Editing an antibody Fv against Sulfolobaceae ubiquitin

The target is ubiquitin from Sulfolobaceae: MVEVRFKGPLSQFFGASVSVQDCGEVSELLAKLDKGGTLTKEGKIRPGLLVLINGKDWRLHLGPVGLTDIVEVIPVNHGG

The starting Fv, numbered sequentially along its heavy (H:) and light (L:) chains, is: VH: EVQLVESGGGLVQPGGSLRLSCAASGFTSKLYPIHWVRQAPGKGLEWVASIFHATGYTSYADSVKGRFTISADTSKNTAYLQMNSLRAEDTAVYYCARADYHFDDEYGWLEVQTPYWGQGTLVTVSS VL: DIQMTQSPSSLSASVGDRVTITCRASQSISSYLAWYQQKPGKAPKLLIYSASRLQSGVPSRFSGSRSGTDFTLTISSLQPEDFATYYCQQLDNLPSTFGQGTKVEIK

Folding the sequences together gives this model.
């Protein structure tokens, strides 16, 4: 339902995407996906990641991530 | 100490099936992706399929989509490539390969490399 | 899919020569490119990752560089054991495609 897309080297760890039926804050959604601690630390999105909801910075998104939203996770350090 | 060992290759007729295995040993994490890469005689490397244990994502080259299925048994540290409806152009040495990566704890970025390769297993599809 | 155009397809060189092999990506891949060496009957061996970082155990005569979407593998002084086929691979987007290879032959 919620599509989470991984770009650059994140795709080499997670694959291109995953579909998740959970809704909620994007930081909590990513923490639940984060089996190796690659996306979050102590429940917070790691520095050096750009997280977009429907093409906009996640902090601009009002309310929880809905089932039709597309989340993109993009490493931005070093040309990612 | 770390190893990947492919098995299951052999001679098969067109339209037949084979199942390849990639047994991993000596690795501390089961979350790392496994890739199948093939090389036809005298030709270059061609990525075939990948399984990404962290998400369950699988991906296939267009040339094998619908005919090949990648899977894994994490309790046995083994990945599989089920190859159906085999064609002569599937004749190749099939390698399994495993990614490795490093996270920068301060910045969250990661380096990805594929340093681990098995010895390969030959699949010959011929009448 | 991202296409990797590797050149030349083959080259002849002598021991001691400086050898340069290039890969061009069909779109930006940042620095997410690897170089491999392969000898007949053997699996590929990783030489360079992240465009320019040398894998452990690989001789320092191998180096990699990037300019935009153009990537270069350089062997500063070719040795007898370096006669092999070399491949690039992009690791930015799935599928992680390879160049077609460059065979380095003795002159």
């Amino acid at each position: 339902m919620v599509e989470v897309r991984f770009k650059g080297p994140l795709s080499q760890f997670f694959g291109a995407s995953v579909s998740v039926q959970d809704c909620g804050e994007v930081s909590e959604l990513l923490a639940k996906l984060d089996k190796g601690g690659t996306l979050t630390k102590e429940g917070k999105i790691r520095p050096g990641l750009l997280v977009l909801i429907n093409g906009k910075d996640w902090r601009l998104h009002l309310g929880p991530v809905g089932l039709t939203d597309i989340v993109e996770v993009i490493p931005v350090n070093h040309g990612g | 100490e770390v190893q990947l060992v492919e098995s299951g290759g052999g001679l098969v007729q067109p339209g037949g099936s084979l199942r390849l295995s990639c047994a991993a040993s000596g690795f501390t994490s089961k979350l790392y992706p496994i890739h199948w890469v093939r090389q036809a005689p005298g030709k270059g490397l061609e990525w075939v399929a990948s399984i990404f244990h962290a998400t369950g994502y699988t991906s296939y080259a267009d040339s094998v989509k619908g005919r090949f299925t990648i899977s894994a048994d994490t309790s046995k540290n083994t990945a599989y490539l089920q190859m159906n409806s085999l064609r002569a152009e599937d004749t190749a040495v099939y390698y399994c390969a495993r990614a490795d990566y490093h996270f920068d704890d301060e910045y969250g970025w990661l380096e990805v490399q594929t340093p681990y390769w098995g010895q390969g297993t030959l699949v010959t599809v011929s009448s | 899919d991202i296409q990797m155009t590797q050149s030349p397809s083959s080259l002849s060189a002598s021991v001691g020569d400086r050898v340069t092999i290039t890969c061009r990506a069909s779109q930006s891949i940042s620095s997410y490119l690897a170089w491999y060496q392969q000898k007949p009957g053997k699996a590929p061996k990783l030489l360079i990752y992240s465009a320019s970082r040398l894998q452990s155990g690989v001789p320092s005569r191998f180096s990699g560089s990037r300019s935009g979407t153009d990537f270069t593998l350089t062997i500063s002084s070719l040795q007898p054991e370096d006669f092999a086929t070399y491949y690039c691979q992009q690791l930015d987007n799935l599928p992680s495609t390879f160049g077609q290879g460059t065979k380095v032959e003795i002159k």

Every structure and change in binding described here is predicted, not measured.

The first step edits H:Pro33 to Tyr, H:Tyr57 to Phe and H:Tyr101 to Phe. H:Pro33 and H:Tyr101 rest on target Phe13 (target residues carry no prefix), while H:Tyr57 covers Gly15 and Ala16. Predicted affinity is severely compromised, and the starting design remains the incumbent. No reliable complex emerges. Crowding near Phe13 is plausible, but the edits cannot be separated.

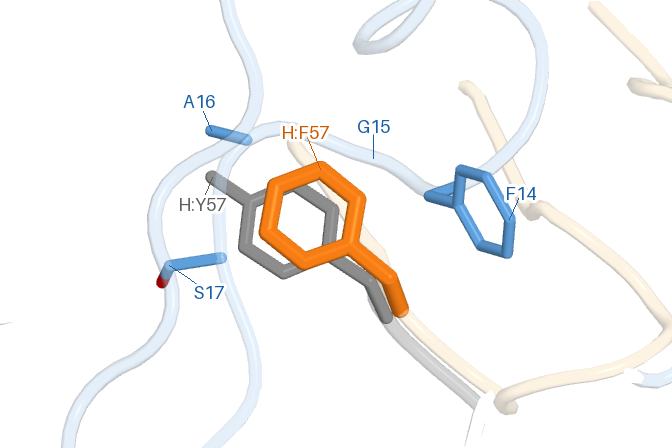
H:Tyr57 to Phe, overlaid on the earlier pose near Gly15 and Ala16, with the old side chain gray, the new orange and target residues blue. These views use one predicted model apiece and draw its polar contacts as dashes; the text goes by what most predictions agree on, which may be fewer bonds.

The next step edits H:Glu106 to Leu and H:Val112 to Leu. The glutamate has no stable partner, whereas the valine fits against Pro9 and Gln12. Modelled binding goes down. H:Leu106 finds no partner either, and H:Leu112 only grazes Pro9, suggesting that the shorter valine fits better.

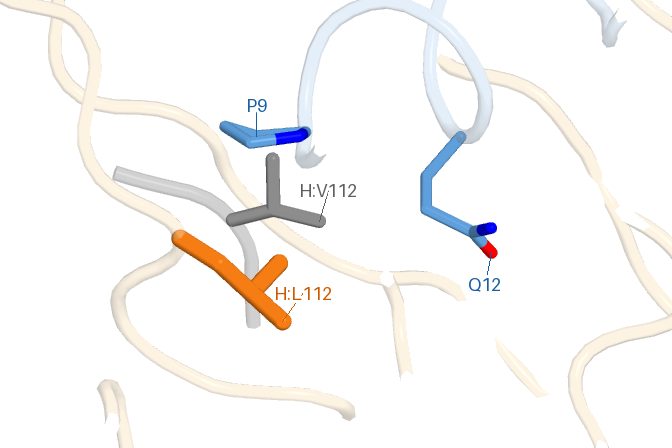
H:Val112 to Leu, beside Pro9 and Gln12.

H:Leu31 to Tyr is then paired with L:Asn93 to Leu. The former site lies against Lys35, and the latter brushes Ser11 and Gln12. With these edits in the binder, predicted affinity falls. H:Tyr31 keeps Lys35, but L:Leu93 disengages. Elsewhere, L:Arg66 gains a hydrogen bond to the Gly80 backbone, perhaps outweighed by contacts lost at Pro9, Gln12 and Phe13.

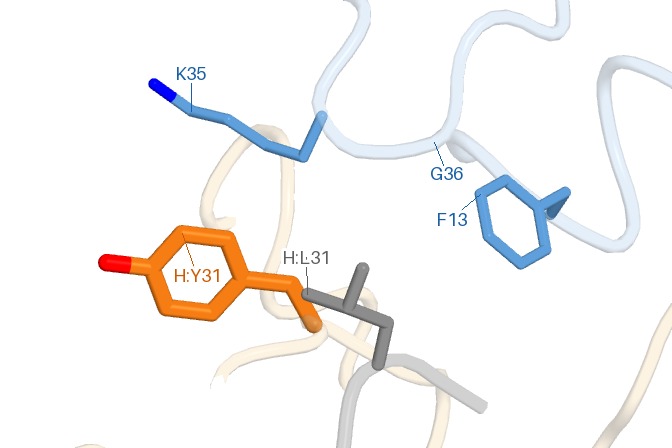
H:Leu31 to Tyr, beside Phe13 and Lys35.

The fourth step combines H:Thr55 to Met, H:Tyr57 to Phe and L:Leu94 to Val. The threonine hydrogen-bonds to the Phe14 backbone and touches Phe14 and Val18; the others cover Gly15 and Ala16. Expected affinity is compromised. The binder cannot be placed with confidence, though methionine necessarily lacks the threonine's hydrogen-bonding hydroxyl.

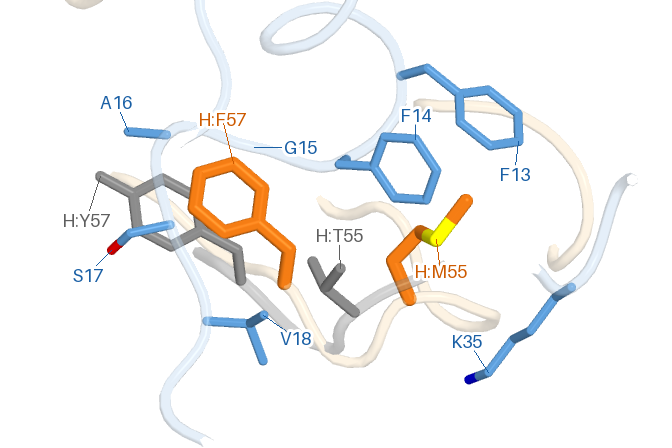
H:Thr55 to Met and H:Tyr57 to Phe, overlaid on the earlier pose near Phe14 through Val18.

H:Tyr57 to His comes next, with L:Ser30 to Gln. The tyrosine lies over Gly15 and Ala16, and the serine has no lasting contact. Computed binding stays about where it was. H:His57 skims Ser17 and Val18, while L:Gln30 hydrogen-bonds to Asn77. That gain may offset losses between H:Ala54 and Phe13 and between L:Ser96 and Gln12.

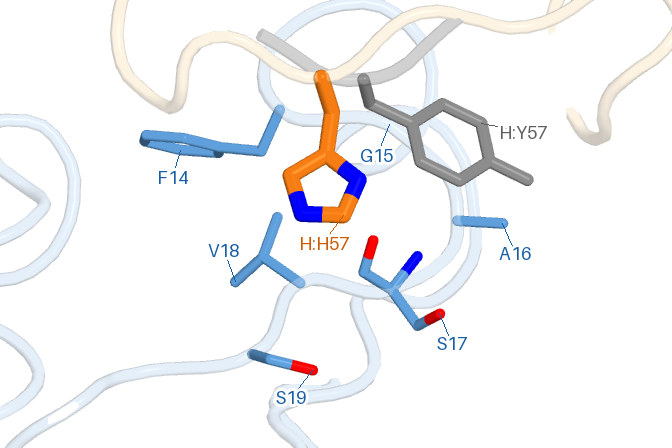
H:Tyr57 to His, beside Gly15 through Val18.

H:Tyr57 to Met alone replaces the same ring over Gly15 and Ala16. With methionine in place, predicted affinity roughly holds. The flexible chain meets Phe14, Ser17 and Val18 only lightly, apparently an even exchange, and the starting design is retained.

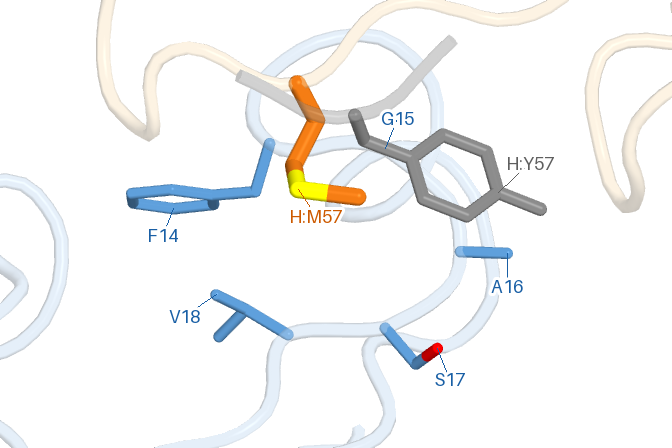
H:Tyr57 to Met, beside Phe14 through Val18.

The seventh step, H:Tyr57 to Thr, puts a small branched residue in place of the ring on Gly15 and Ala16. Predicted affinity is improved, and this variant becomes the incumbent. H:Thr57 settles against Val18, although H:Ala54 leaves Phe13 and L:Ser96 loses its bond to Gln12. Firm contact with this strand valine, which histidine and methionine merely brush, probably explains the gain.

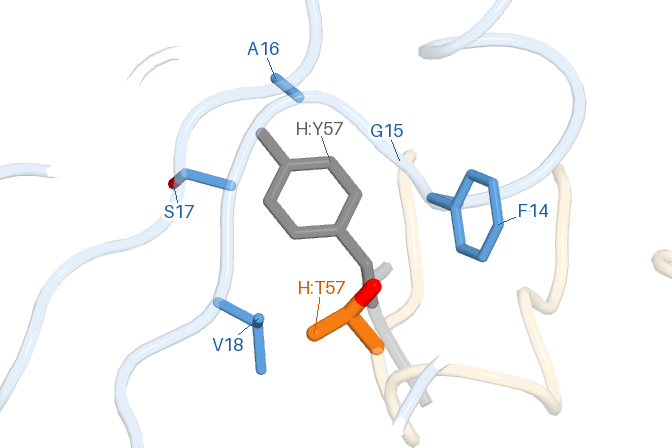
H:Tyr57 to Thr, beside Gly15, Ala16 and Val18.

H:Phe52 to Ser and L:Tyr32 to Thr then replace two rings, one spanning Gln12 through Gly15 and the other resting on Pro9. Modelled binding drops sharply. No dependable pose results. Small polar side chains presumably cannot cover this helix, although neither edit is tested alone.

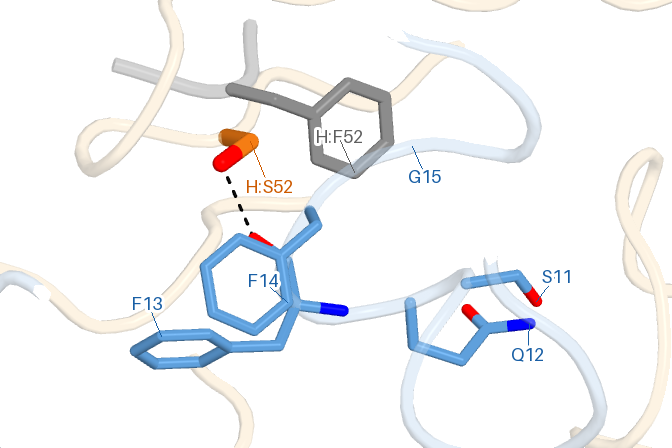
H:Phe52 to Ser, beside Gln12 through Gly15.

The ninth step edits H:Asp105 to Arg, L:Ser30 to Val and L:Leu91 to Ile. In the incumbent, the aspartate forms salt bridges with Lys41 and Arg46, the serine grazes Asn77 and Gly80, and the leucine abuts Gln12. Once these edits are introduced, expected affinity falls steeply. The complex is too uncertain to read, but charge repulsion at Lys41 and Arg46 is a possible cause.

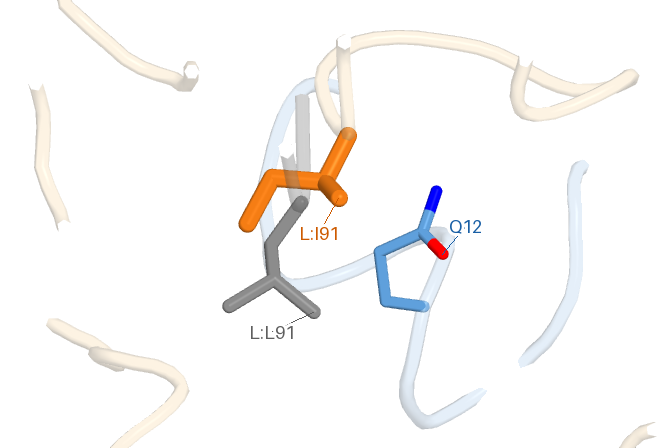
L:Leu91 to Ile, beside Gln12.

H:Phe103 to Arg replaces a ring that leans on Arg46. Predicted binding stays about level, and the edit is not kept. The new arginine still lies along Arg46 and hydrogen-bonds to the Gly37 backbone. The nearby like charge and a lost salt bridge from H:Asp105 to Lys41 may cancel that benefit.

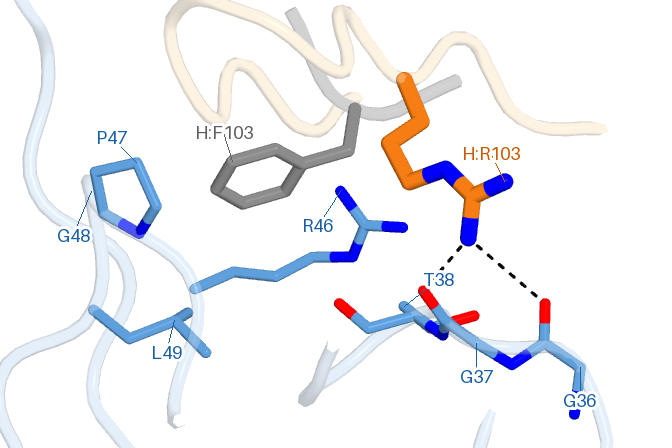
H:Phe103 to Arg, beside Gly37 and Arg46.

The reversion H:Thr57 to Tyr follows, with L:Asp92 to Asn. The threonine sits on Val18, and the aspartate lightly meets Gly8 and Ser11. Computed affinity is compromised. Tyrosine returns to Gly15 and Ala16, while L:Asn92 remains marginal. This agrees with the earlier preference for threonine, though the light-chain edit may contribute.

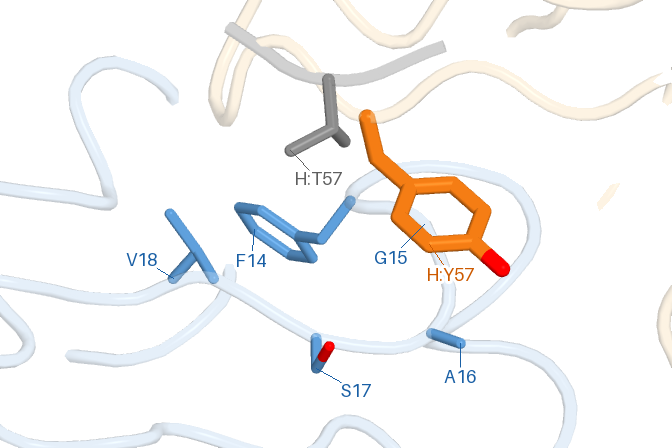
H:Thr57 to Tyr, beside Gly15, Ala16 and Val18.

The twelfth step edits L:Leu94 to Arg, where leucine lies against Ser11 and Gly15. Modelled binding goes down greatly. No trustworthy pose is available, but this single edit suggests that a long, charged side chain is poorly accommodated here.

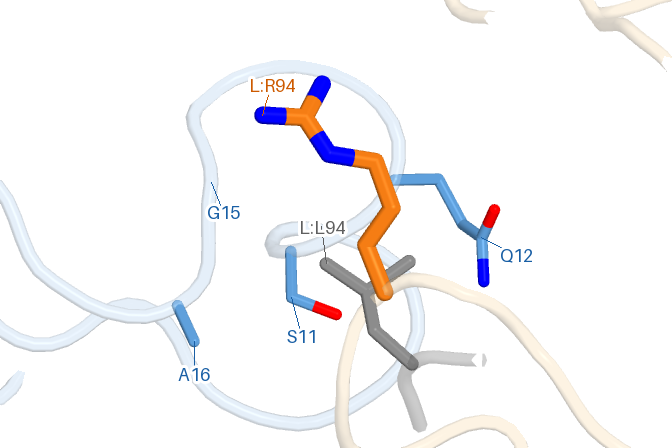
L:Leu94 to Arg, beside Ser11 and Gly15.

H:Leu31 to Asp and H:Trp109 to Asp replace residues resting on Lys35 and Asn77, respectively. With both aspartates in the binder, predicted affinity rises, giving a new incumbent. H:Asp31 only brushes Phe13 and Lys35, H:Asp109 lies against His78, and H:Asp105 loses both salt bridges. These contacts do not explain the gain, although added negative charge might suit the target's nearby basic residues.

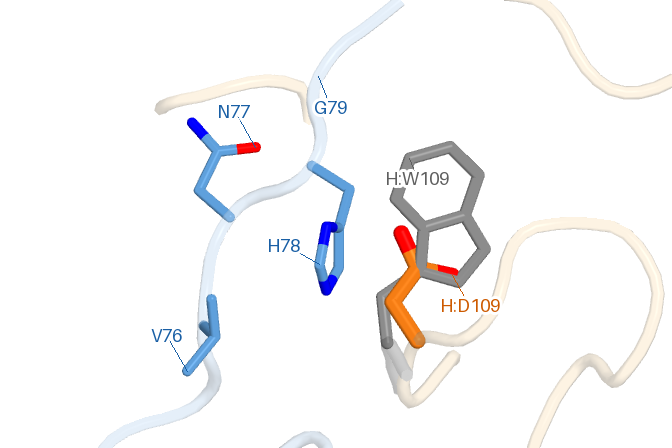
H:Trp109 to Asp, beside Asn77 and His78.

The next step combines H:Tyr101 to Thr, H:Tyr107 to Ala and H:Leu110 to Phe. H:Tyr101 contacts Phe13 and Thr38, whereas H:Tyr107 scarcely reaches His78 and H:Leu110 just meets Thr38. Expected affinity is improved, and all three edits join the incumbent. H:Thr101 keeps its partners, H:Ala107 has none, and H:Phe110 nestles among Leu10, Thr38, Gly48, Leu49 and Pro75. Filling this largely hydrophobic patch is a likely reason, but no edit is isolated, and H:Asp109 also gains a hydrogen bond to Asn77.

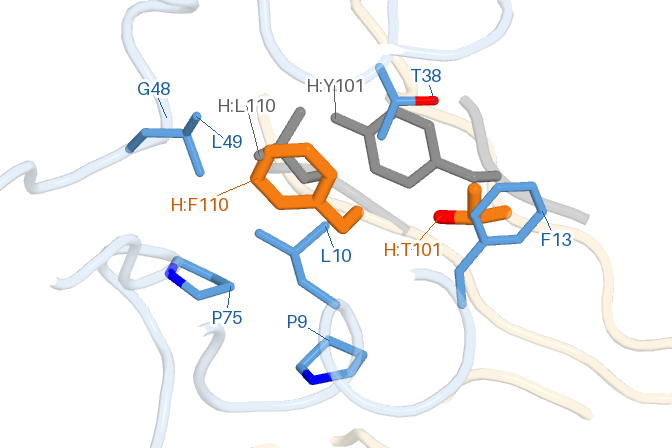
H:Leu110 to Phe and H:Tyr101 to Thr, beside Leu10, Phe13, Thr38, Leu49 and Pro75.

H:His35 to Ser is then paired with H:Thr101 to Val. The histidine hydrogen-bonds to the Gln12 backbone, and the threonine touches Phe13 and Thr38. Computed binding hardly moves, so the incumbent stands. H:Ser35 loses the bond, H:Val101 meets Gln12 and Phe13, and H:Phe110 adds Pro9. Nonpolar contact may compensate for the missing bond.

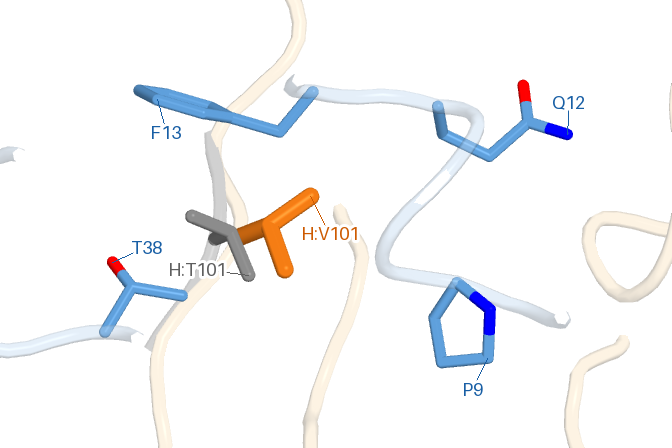
H:Thr101 to Val, beside Gln12, Phe13 and Thr38.

The sixteenth step edits H:Thr55 to Asn, H:Thr57 to Lys and H:Asp109 to Gly. Both threonines contact Val18, H:Thr55 also engages Phe6 and Phe14, and the aspartate bonds to Asn77. When these edits are made, predicted affinity falls far. H:Asn55 keeps only Val18, losing the Phe14 backbone bond, H:Lys57 grazes Ser17, and H:Gly109 detaches. Weakening two regions at once probably accounts for the size of the loss.

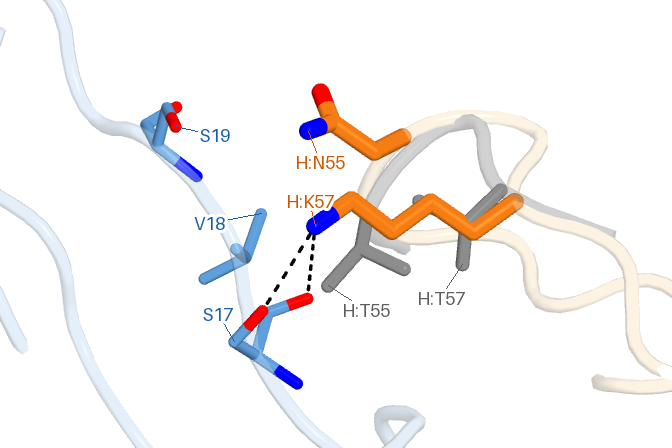
H:Thr55 to Asn and H:Thr57 to Lys near Ser17 and Val18, with the old binder overlaid on the new pose.

H:Pro33 to Leu comes with L:Tyr32 to His. The proline rests on Phe13, and the tyrosine on Pro9 and Asn77. Modelled affinity is severely compromised. H:Leu33 reaches Gln12 and Phe13, and L:His32 keeps only Pro9. The binder shifts, separating H:His35 from Gln12 and H:Phe52 from Gln12 and Gly15. The bulkier leucine may push the helix away, though either edit could be responsible.

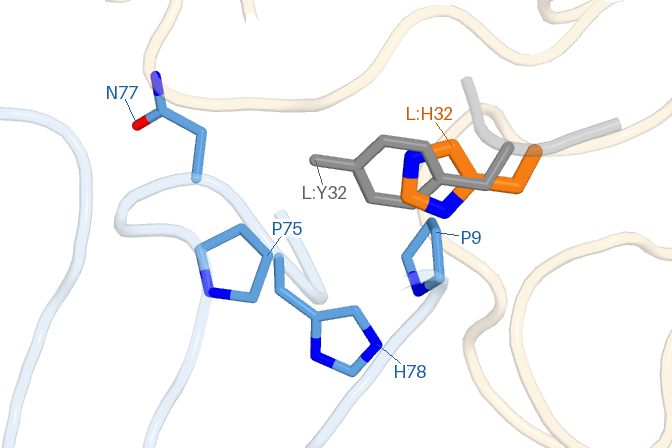
L:Tyr32 to His, beside Pro9 and Asn77.

The eighteenth step edits L:Ser28 to Thr and L:Asn93 to Trp. The serine hydrogen-bonds to the backbones of Gly79 and Gly80, and the asparagine's backbone bonds to Gln12. Predicted binding stays much the same, and neither edit is kept. Those bonds disappear, while L:Trp93 lies against His78 and Gly79, apparently trading polar contacts for packing of similar value.

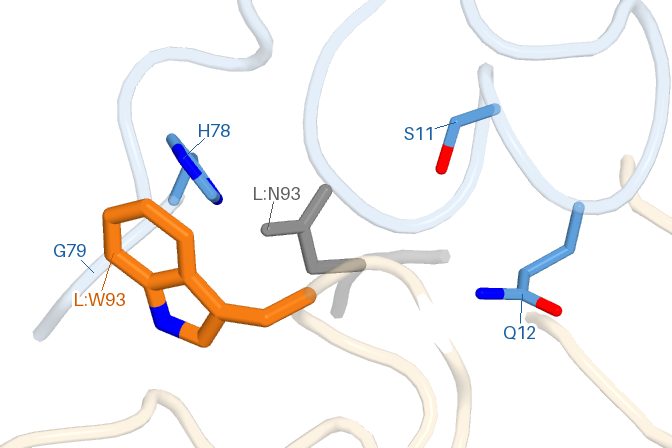
L:Asn93 to Trp, beside Gln12, His78 and Gly79.

The best design is that of the fourteenth step, which is predicted to bind far better than the start. It carries H:Leu31 to Asp, H:Tyr57 to Thr, H:Tyr101 to Thr, H:Tyr107 to Ala, H:Trp109 to Asp and H:Leu110 to Phe, with the light chain unchanged.

Its sequence is: VH: EVQLVESGGGLVQPGGSLRLSCAASGFTSKDYPIHWVRQAPGKGLEWVASIFHATGTTSYADSVKGRFTISADTSKNTAYLQMNSLRAEDTAVYYCARADTHFDDEAGDFEVQTPYWGQGTLVTVSS VL: DIQMTQSPSSLSASVGDRVTITCRASQSISSYLAWYQQKPGKAPKLLIYSASRLQSGVPSRFSGSRSGTDFTLTISSLQPEDFATYYCQQLDNLPSTFGQGTKVEIK

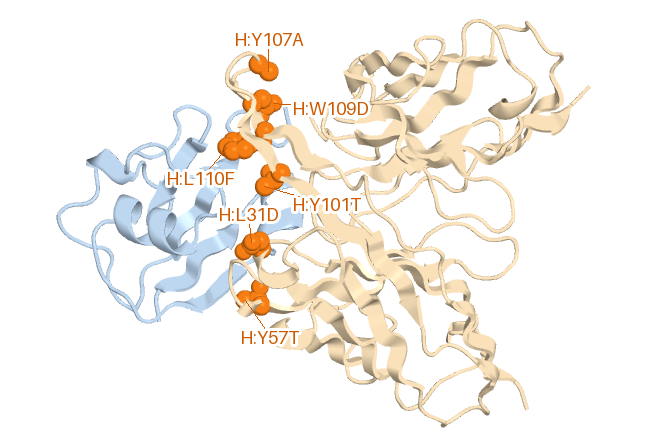
The whole final complex, with the target pale blue, the binder pale orange and side chains that differ from the start as orange spheres.

The predictions favor a binder that closely encloses the target helix from Pro9 to Phe14. Rings at H:52 and L:32, compact residues at H:33 and H:112, and leucines at L:91 and L:94 supply that cover. Threonine suits H:55, where it bonds to the Phe14 backbone, and H:57, where it meets Val18; the latter is the only gain traced to a single edit. Combined edits support phenylalanine at H:110 against Leu10, Leu49 and Pro75, and aspartates at H:31 and H:109. Polar residues at H:109, L:28, L:30 and L:92 hydrogen-bond to the target's tail from Asn77 to Gly80, while H:101 and H:103 tolerate some variety.

The predictions disfavor arginine at L:94 most directly. With less certainty, because the edits come in groups, they also argue against enlarging H:33 or H:112, shrinking the rings at H:52 and L:32, replacing H:Thr55, and reversing the charge at H:105. An added hydrogen bond is not in itself enough to raise predicted affinity, so each new contact should be weighed against those it displaces.